A minibinder against a DUF5611 domain-containing protein

The surface covered by the binder consisted of an exposed beta strand, the sheet beside it and a neighbouring helix rich in arginine. It belonged to a DUF5611 domain-containing protein from the Parcubacteria group. The 64-residue minibinder paired its first strand with the target's exposed strand and laid its second helix across the sheet.

Target sequence: MQNDIREARPSTLGVAHMREEHRNAFASVVAEVGGFTFDQDSSTARLELGATEVVASAHSDDKHEFFKVTTRTKSEIRGVTADSEDILHPDRFRRVLEERKRRALATATGGT

Starting binder sequence: MEPYKRIVTLQFDGITLVFTIRNEDDYRAAVKKLDEIKAEYERQSPEKAKEFEALIRLFYFLIN

In silico complex, binder last:
């Protein structure tokens, strides 16, 4: 039976499927890297070590799906801070997340 | 376009600097701008220039 429905079924099923797989890939990498506190509702993961905070999150926009890793760090000098948002193709996510965790750990151990 | 990119935000002396870095040319432009700002602080206040160097070290920590 050929169905001629002019009101397109929400393509959200297809988008939701891609978003679900994208979210699952995010969660899998975060769990494997370890040490992050995961928030399922927002698909974010956070790690704080010393003066450095690393936040990872899953995103999509009109053009593509990606992961973001934000690293925030601060100086002992008041009002001197920096952050970096790394916009990542999925291929790079694990390596970047591991490196940012490793660097955050290095800053935390520098005070002992 | 899906290339890796990095957005670096620096806070200093109530000023916010934002750099979008996609490639080596963007990186060199950011470094050039930071050096120009440091040079301006050196003319105004060598003490502020030294504090700005701390910001530059945070920048390199994030980039490298």
């Amino acid at each position: 039976m050929q169905n001629d429905i002019r009101e397109a079924r929400p393509s959200t099923l297809g988008v939701a499927h891609m978003r679900e797989e994208h979210r699952n890939a995010f969660a899998s990498v975060v769990a494997e890297v370890g040490g992050f506190t995961f928030d399922q509702d927002s698909s974010t993961a956070r790690l704080e070590l010393g003066a450095t905070e690393v936040v990872a999150s899953a995103h999509s926009d009109d053009k593509h799906e990606f992961f973001k890793v934000t690293t925030r760090t601060k100086s002992e000098i008041r009002g001197v801070t920096a952050d970096s948002e790394d916009i990542l193709h999925p291929d790079r996510f694990r390596r970047v997340l591991e490196e940012r965790k490793r660097r955050a750990l290095a800053t935390a151990t520098g005070g002992t | 376009m899906e290339p890796y990119k990095r957005i670096v935000t620096l806070q200093f002396d109530g000023i916010t600097l934002v750099f979008t870095i996609r490639n080596e040319d963007d990186y060199r432009a950011a470094v050039k701008k930071l050096d120009e700002i440091k040079a301006e602080y050196e003319r105004q206040s060598p003490e502020k220039a030294k504090e700005f160097e701390a910001l530059i070290r945070l920048f390199y920590f994030l980039i490298n």

Every complex described here was modelled, and every binding outcome was predicted rather than measured. Each trial made one mutation in the best binder so far, called the reference.

In the first trial, with p.Leu62Tyr, the binder was predicted to bind much less tightly. Leu62, near the end of its second helix, had nestled among target Thr71, Thr73, Ala82, Asp83 and Ser84. Tyrosine added hydrogen bonds, but binder Leu58 lost contact with target Lys74, Ser75 and Val80, suggesting that the ring fitted poorly.

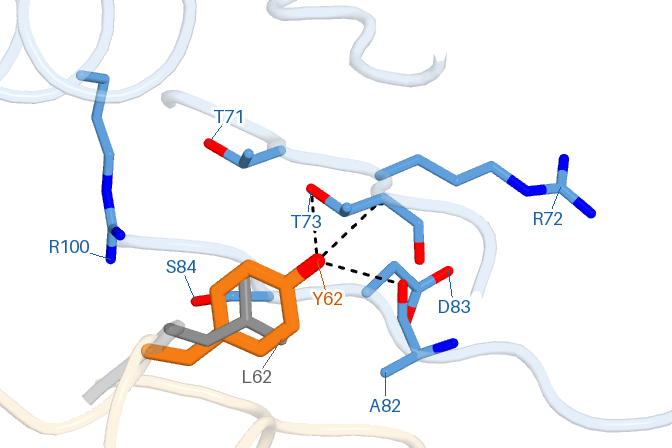
The p.Leu62Tyr site near target Thr71, Thr73 and Ala82, with the old side chain gray, the new one orange and target residues blue. Each close-up shows one of several predicted models, with close polar atoms joined by dashes; the text counts only contacts that most of the models share.

The result for p.Leu62Ala was much poorer predicted binding. Alanine made backbone hydrogen bonds to target Ser84 and Arg100 but kept none of leucine's packing. A methyl group was probably too small to fill the site.

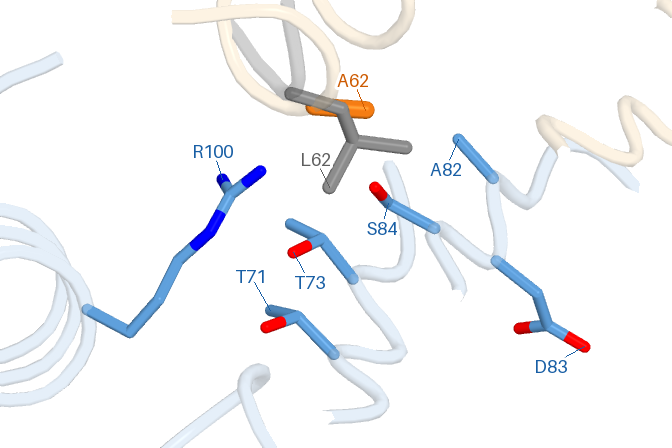
Mutation p.Leu62Ala beside target Thr71, Ser84 and Arg100.

Relative to the reference, p.Phe61Tyr made an equivalent binder in the prediction and was not kept. Phe61, in the binder's second helix, had rested against target Thr73, Arg103 and Thr107. Tyrosine lost the Thr107 contact but hydrogen-bonded to the target backbone at Arg103 and Ala104, apparently an even exchange.

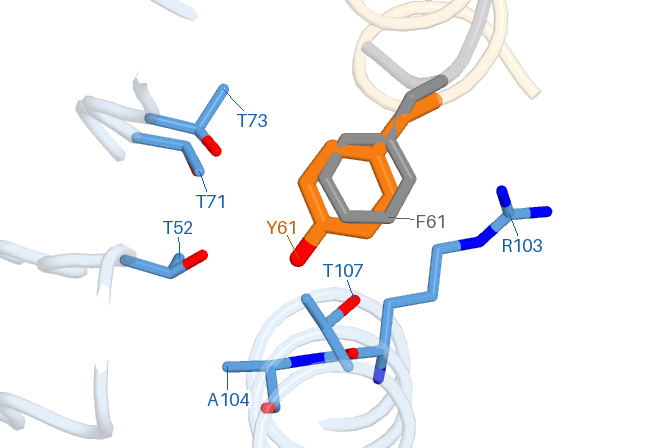
Mutation p.Phe61Tyr beside target Thr73, Arg103, Ala104 and Thr107.

Applied to the same position, p.Phe61Arg yielded a much looser predicted binder. Arginine only grazed target Arg103 and Thr107, and binder Leu58 and Leu62 also lost some packing. Removing the ring was the likely cause, perhaps aggravated by placing a positive charge near a target arginine.

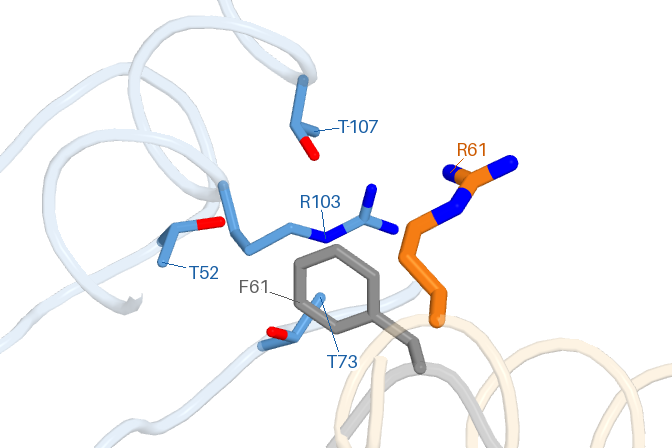
Mutation p.Phe61Arg beside target Thr73, Arg103 and Thr107.

With p.Gln11Asn, the binder was predicted to bind more tightly, and this design became the reference. Gln11, in the binder's first strand, had paired with the backbone of target Thr81 and packed against that residue. Asparagine kept the pairing and replaced the packing with a hydrogen bond, so its shorter amide may have been better placed to meet the threonine.

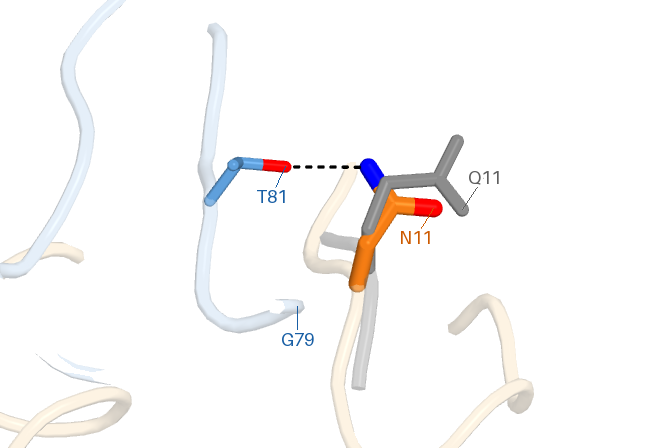
Mutation p.Gln11Asn beside target Gly79 and Thr81.

The result for p.Phe12Tyr was essentially unchanged predicted binding, and the reference stood. Either ring at this position in the binder's strand lay against target Val80, and the added hydroxyl found no partner on the target.

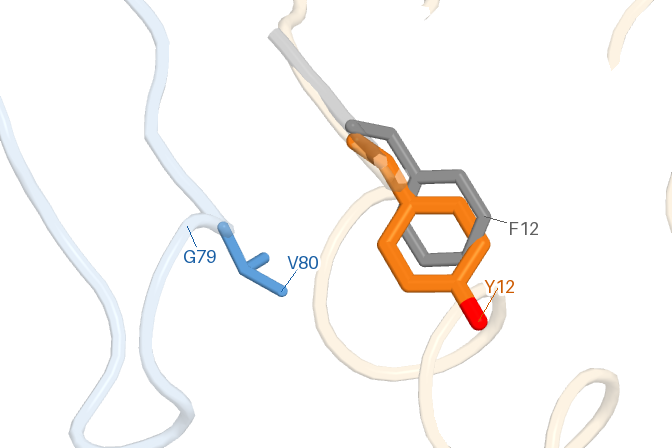
Mutation p.Phe12Tyr beside target Gly79 and Val80.

Relative to the reference, p.Leu62Gln made a much poorer binder in the model. Glutamine hydrogen-bonded to target Thr71, Thr73, Ala82 and Ser84, but retained leucine's packing only at Ala82 and Ser84. The new bonds probably could not repay the lost packing and the cost of taking an amide out of water.

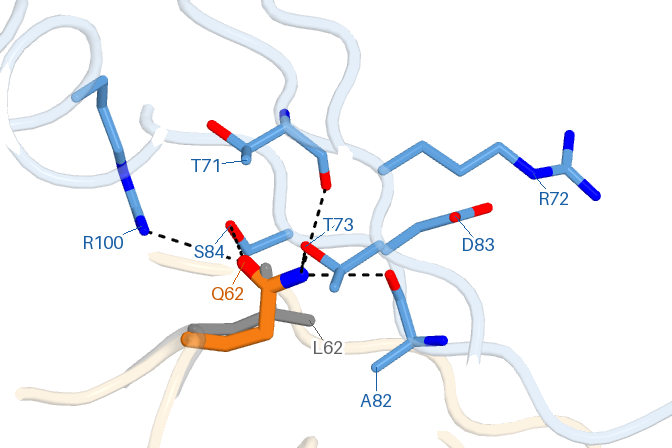
Mutation p.Leu62Gln beside target Thr71, Thr73, Ala82 and Ser84.

Applied to the binder's first strand, p.Arg6Tyr yielded a looser predicted binder. Arginine had formed a salt bridge with target Asp86, despite lying near the positive charge of target Arg100. Tyrosine merely brushed target Glu85, and binder Tyr4 lost its backbone pairing with target Ile87. The salt bridge seemed to be worth more than relief from the nearby repulsion.

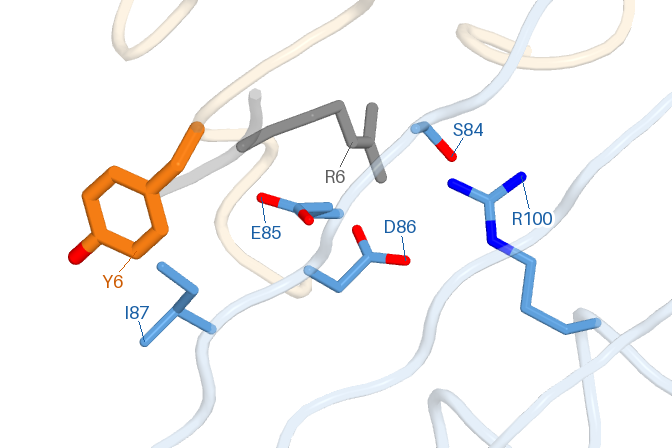
Mutation p.Arg6Tyr beside target Glu85, Asp86 and Arg100.

With p.Glu51Leu, the binder was expected to bind about as tightly as before, and the mutation was not kept. Both side chains reached from the second helix to target Ile77. Leucine offered a more hydrophobic partner, but binder Phe12 lost contact with target Val80, which may have cancelled any benefit.

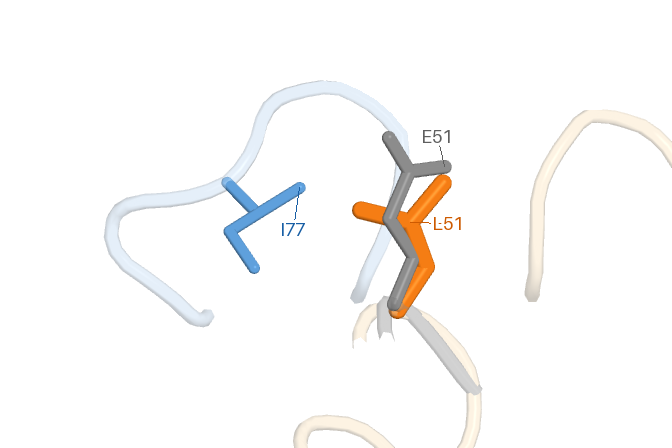
Mutation p.Glu51Leu beside target Ile77.

The result for p.Val8Arg was much poorer predicted binding. Val8, in the binder's first strand, had made only glancing contact with target Asp83 and Ser84. Arginine formed a salt bridge with target Asp86 and approached target Arg100, while the binder shifted and its Arg6 lost the bridge to Asp86. The long side chain appeared to take over an existing interaction at the cost of disturbing the interface.

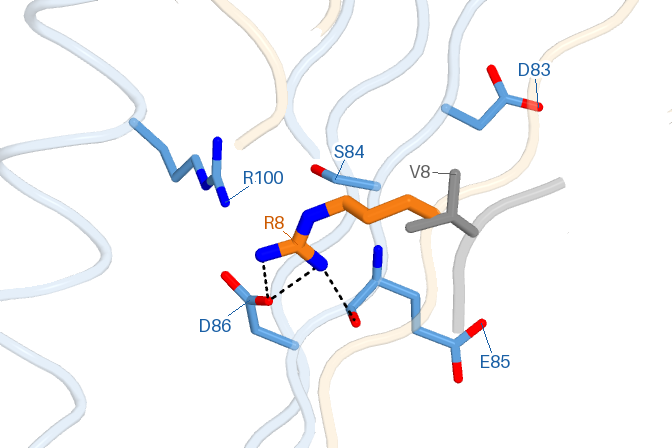
Mutation p.Val8Arg beside target Ser84, Asp86 and Arg100.

Relative to the reference, p.Leu62Phe made a much poorer predicted binder. Phenylalanine retained most of leucine's contacts but lost target Thr73, and the backbone pairing of binder Tyr4 with target Ile87 disappeared. Hydrophobic character alone seemed insufficient at this site without leucine's shape.

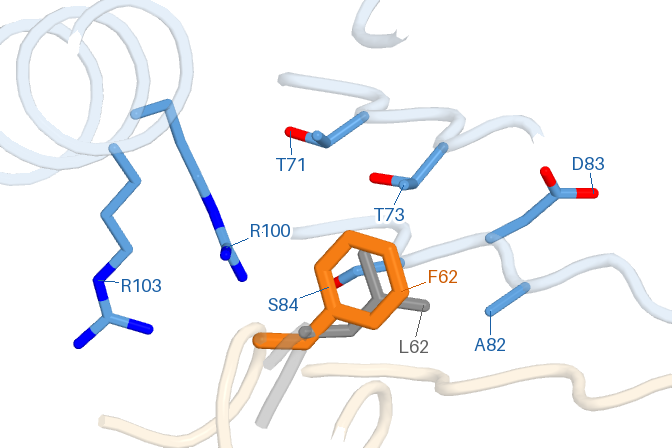
Mutation p.Leu62Phe beside target Thr71, Thr73, Ala82 and Ser84.

Applied to the same site, p.Leu62Trp yielded a much looser binder in the prediction. The indole left target Ala82, Asp83 and Ser84 and leaned toward Thr52 and the target helix. Binder Leu58 also lost target Thr73 and Lys74, consistent with a ring too large for the space leucine had occupied.

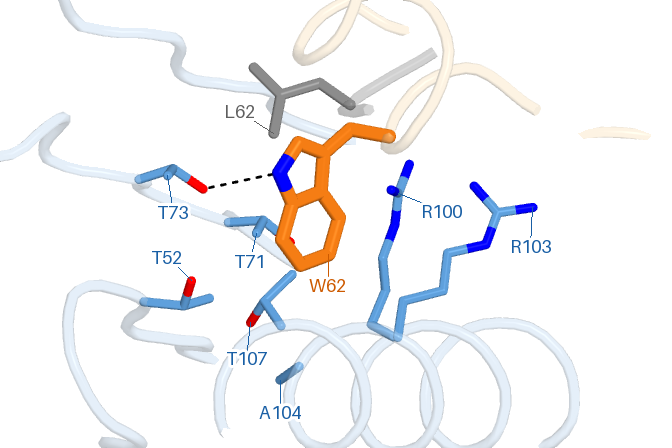
Mutation p.Leu62Trp beside target Thr52, Thr71, Arg100 and Arg103.

With p.Phe61Ser, the binder was predicted to bind much less tightly. Serine scarcely reached target Arg100 and Arg103, and the ring's packing was gone. Together with the tyrosine and arginine trials, this suggested that the position needed an aromatic face against target Thr73 and Arg103.

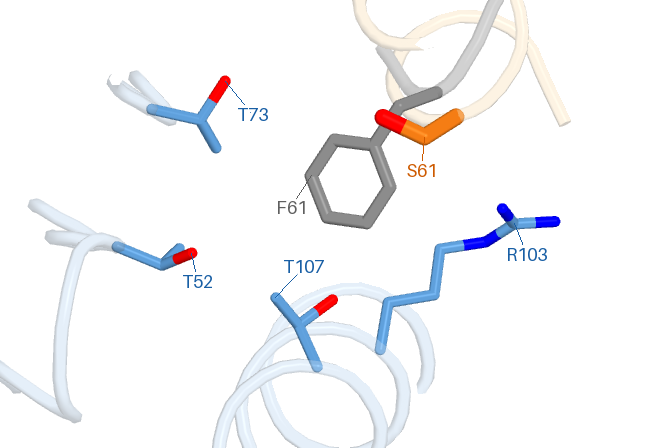
Mutation p.Phe61Ser beside target Thr73, Arg103 and Thr107.

The result for p.Glu2Gln was little change in predicted binding, so the reference remained. Glu2, in the binder's N-terminal loop, had formed salt bridges with target Arg92 and Arg95 and packed against Arg92 and Val96. Glutamine made only a backbone hydrogen bond to Arg92. The contacts did not explain why these losses cost so little.

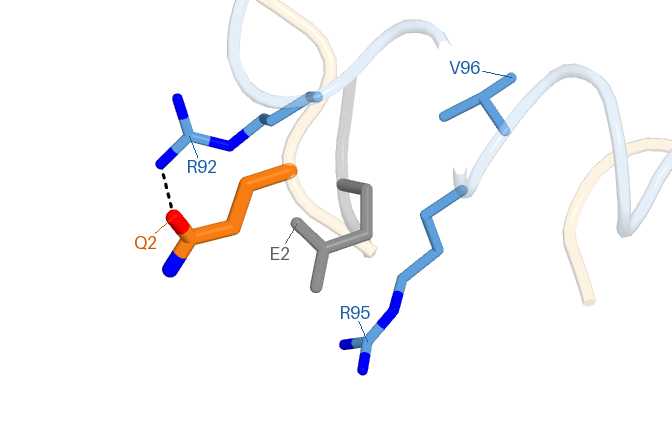
Mutation p.Glu2Gln beside target Arg92, Arg95 and Val96.

Relative to the reference, p.Ile7Val made an equivalent predicted binder and was not carried forward. This position in the binder's strand met target Glu85 through backbone pairing, which either beta-branched residue supported.

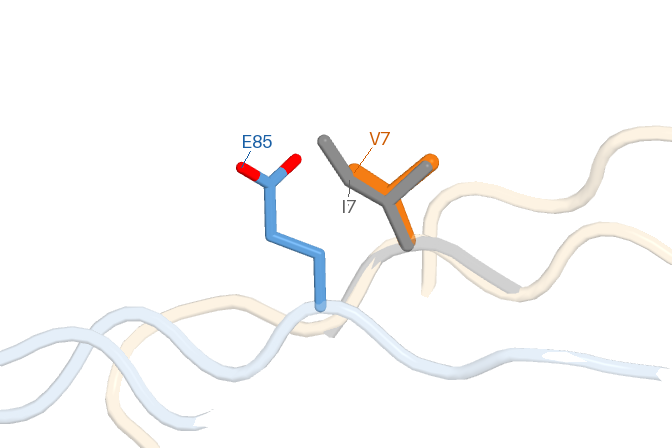
Mutation p.Ile7Val beside target Glu85.

Applied to the same strand, p.Lys5Glu yielded a binder computed to match the reference, which stayed in place. Both residues paired with the backbone of target Ile87 and packed against it. Neither formed a salt bridge with the target, which may explain why reversing the charge was tolerated.

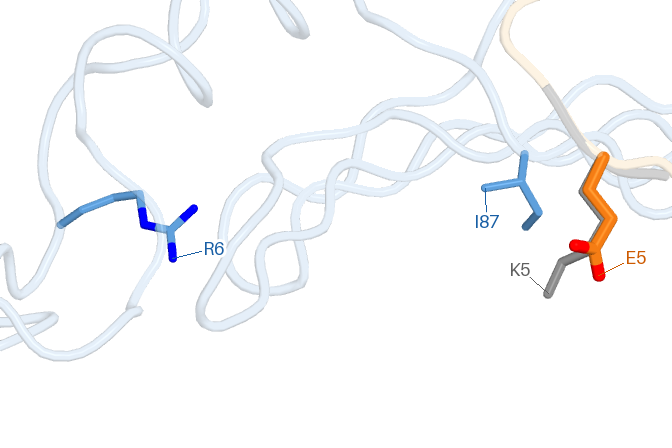
Mutation p.Lys5Glu beside target Arg6 and Ile87.

With p.Glu2Asp, the binder was predicted to bind more tightly, and the mutation was kept. Aspartate preserved the salt bridges to target Arg92 and Arg95 and the contact with Val96, while its packing moved from Arg92 to Arg95. Since neutral glutamine had matched glutamate, charge alone was an unlikely explanation. The shorter side chain may have held the bridges at a smaller cost in flexibility.

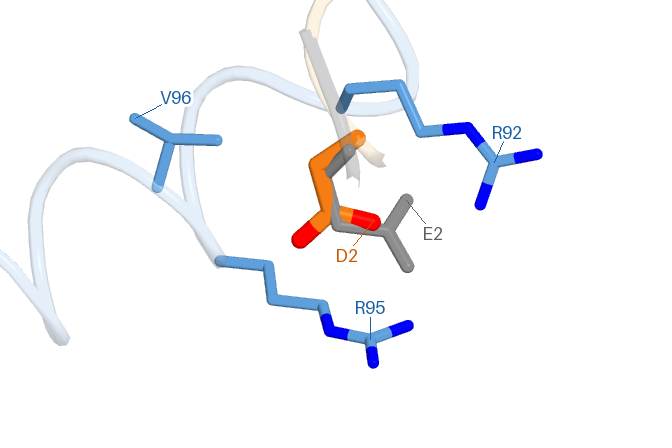
Mutation p.Glu2Asp beside target Arg92, Arg95 and Val96.

The best design overall carried p.Glu2Asp/p.Gln11Asn. It was predicted to bind better than the starting design, and its interface was modelled with confidence.

Final binder sequence: MDPYKRIVTLNFDGITLVFTIRNEDDYRAAVKKLDEIKAEYERQSPEKAKEFEALIRLFYFLIN

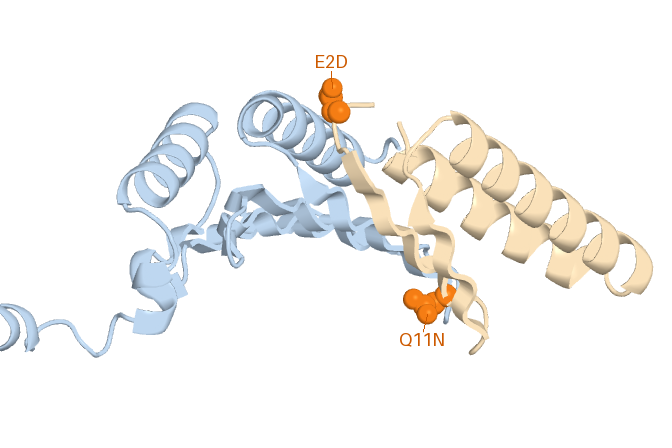
The final complex, with the target pale blue, the binder pale orange and the side chains of p.Glu2Asp/p.Gln11Asn as orange spheres.

Against this target, the predictions favored a binder strand paired along target Gly79 to Ile87, with a helix setting binder Leu58, Phe61 and Leu62 onto the adjoining sheet. Binder position 62 called for leucine, which far outperformed the small, polar and aromatic alternatives tried, whereas position 61 called for an aromatic ring, either phenylalanine or tyrosine. Among the binder's polar residues, the predictions favored Asp2 beside target Arg92 and Arg95, Asn11 beside target Thr81, and Arg6 beside target Asp86. Binder positions 5, 7, 12 and 51 tolerated the mutations tried without benefit. The predictions argued against arginine at binder position 8, removal of the ring at 61, and trading leucine's fit at 62 for extra hydrogen bonds.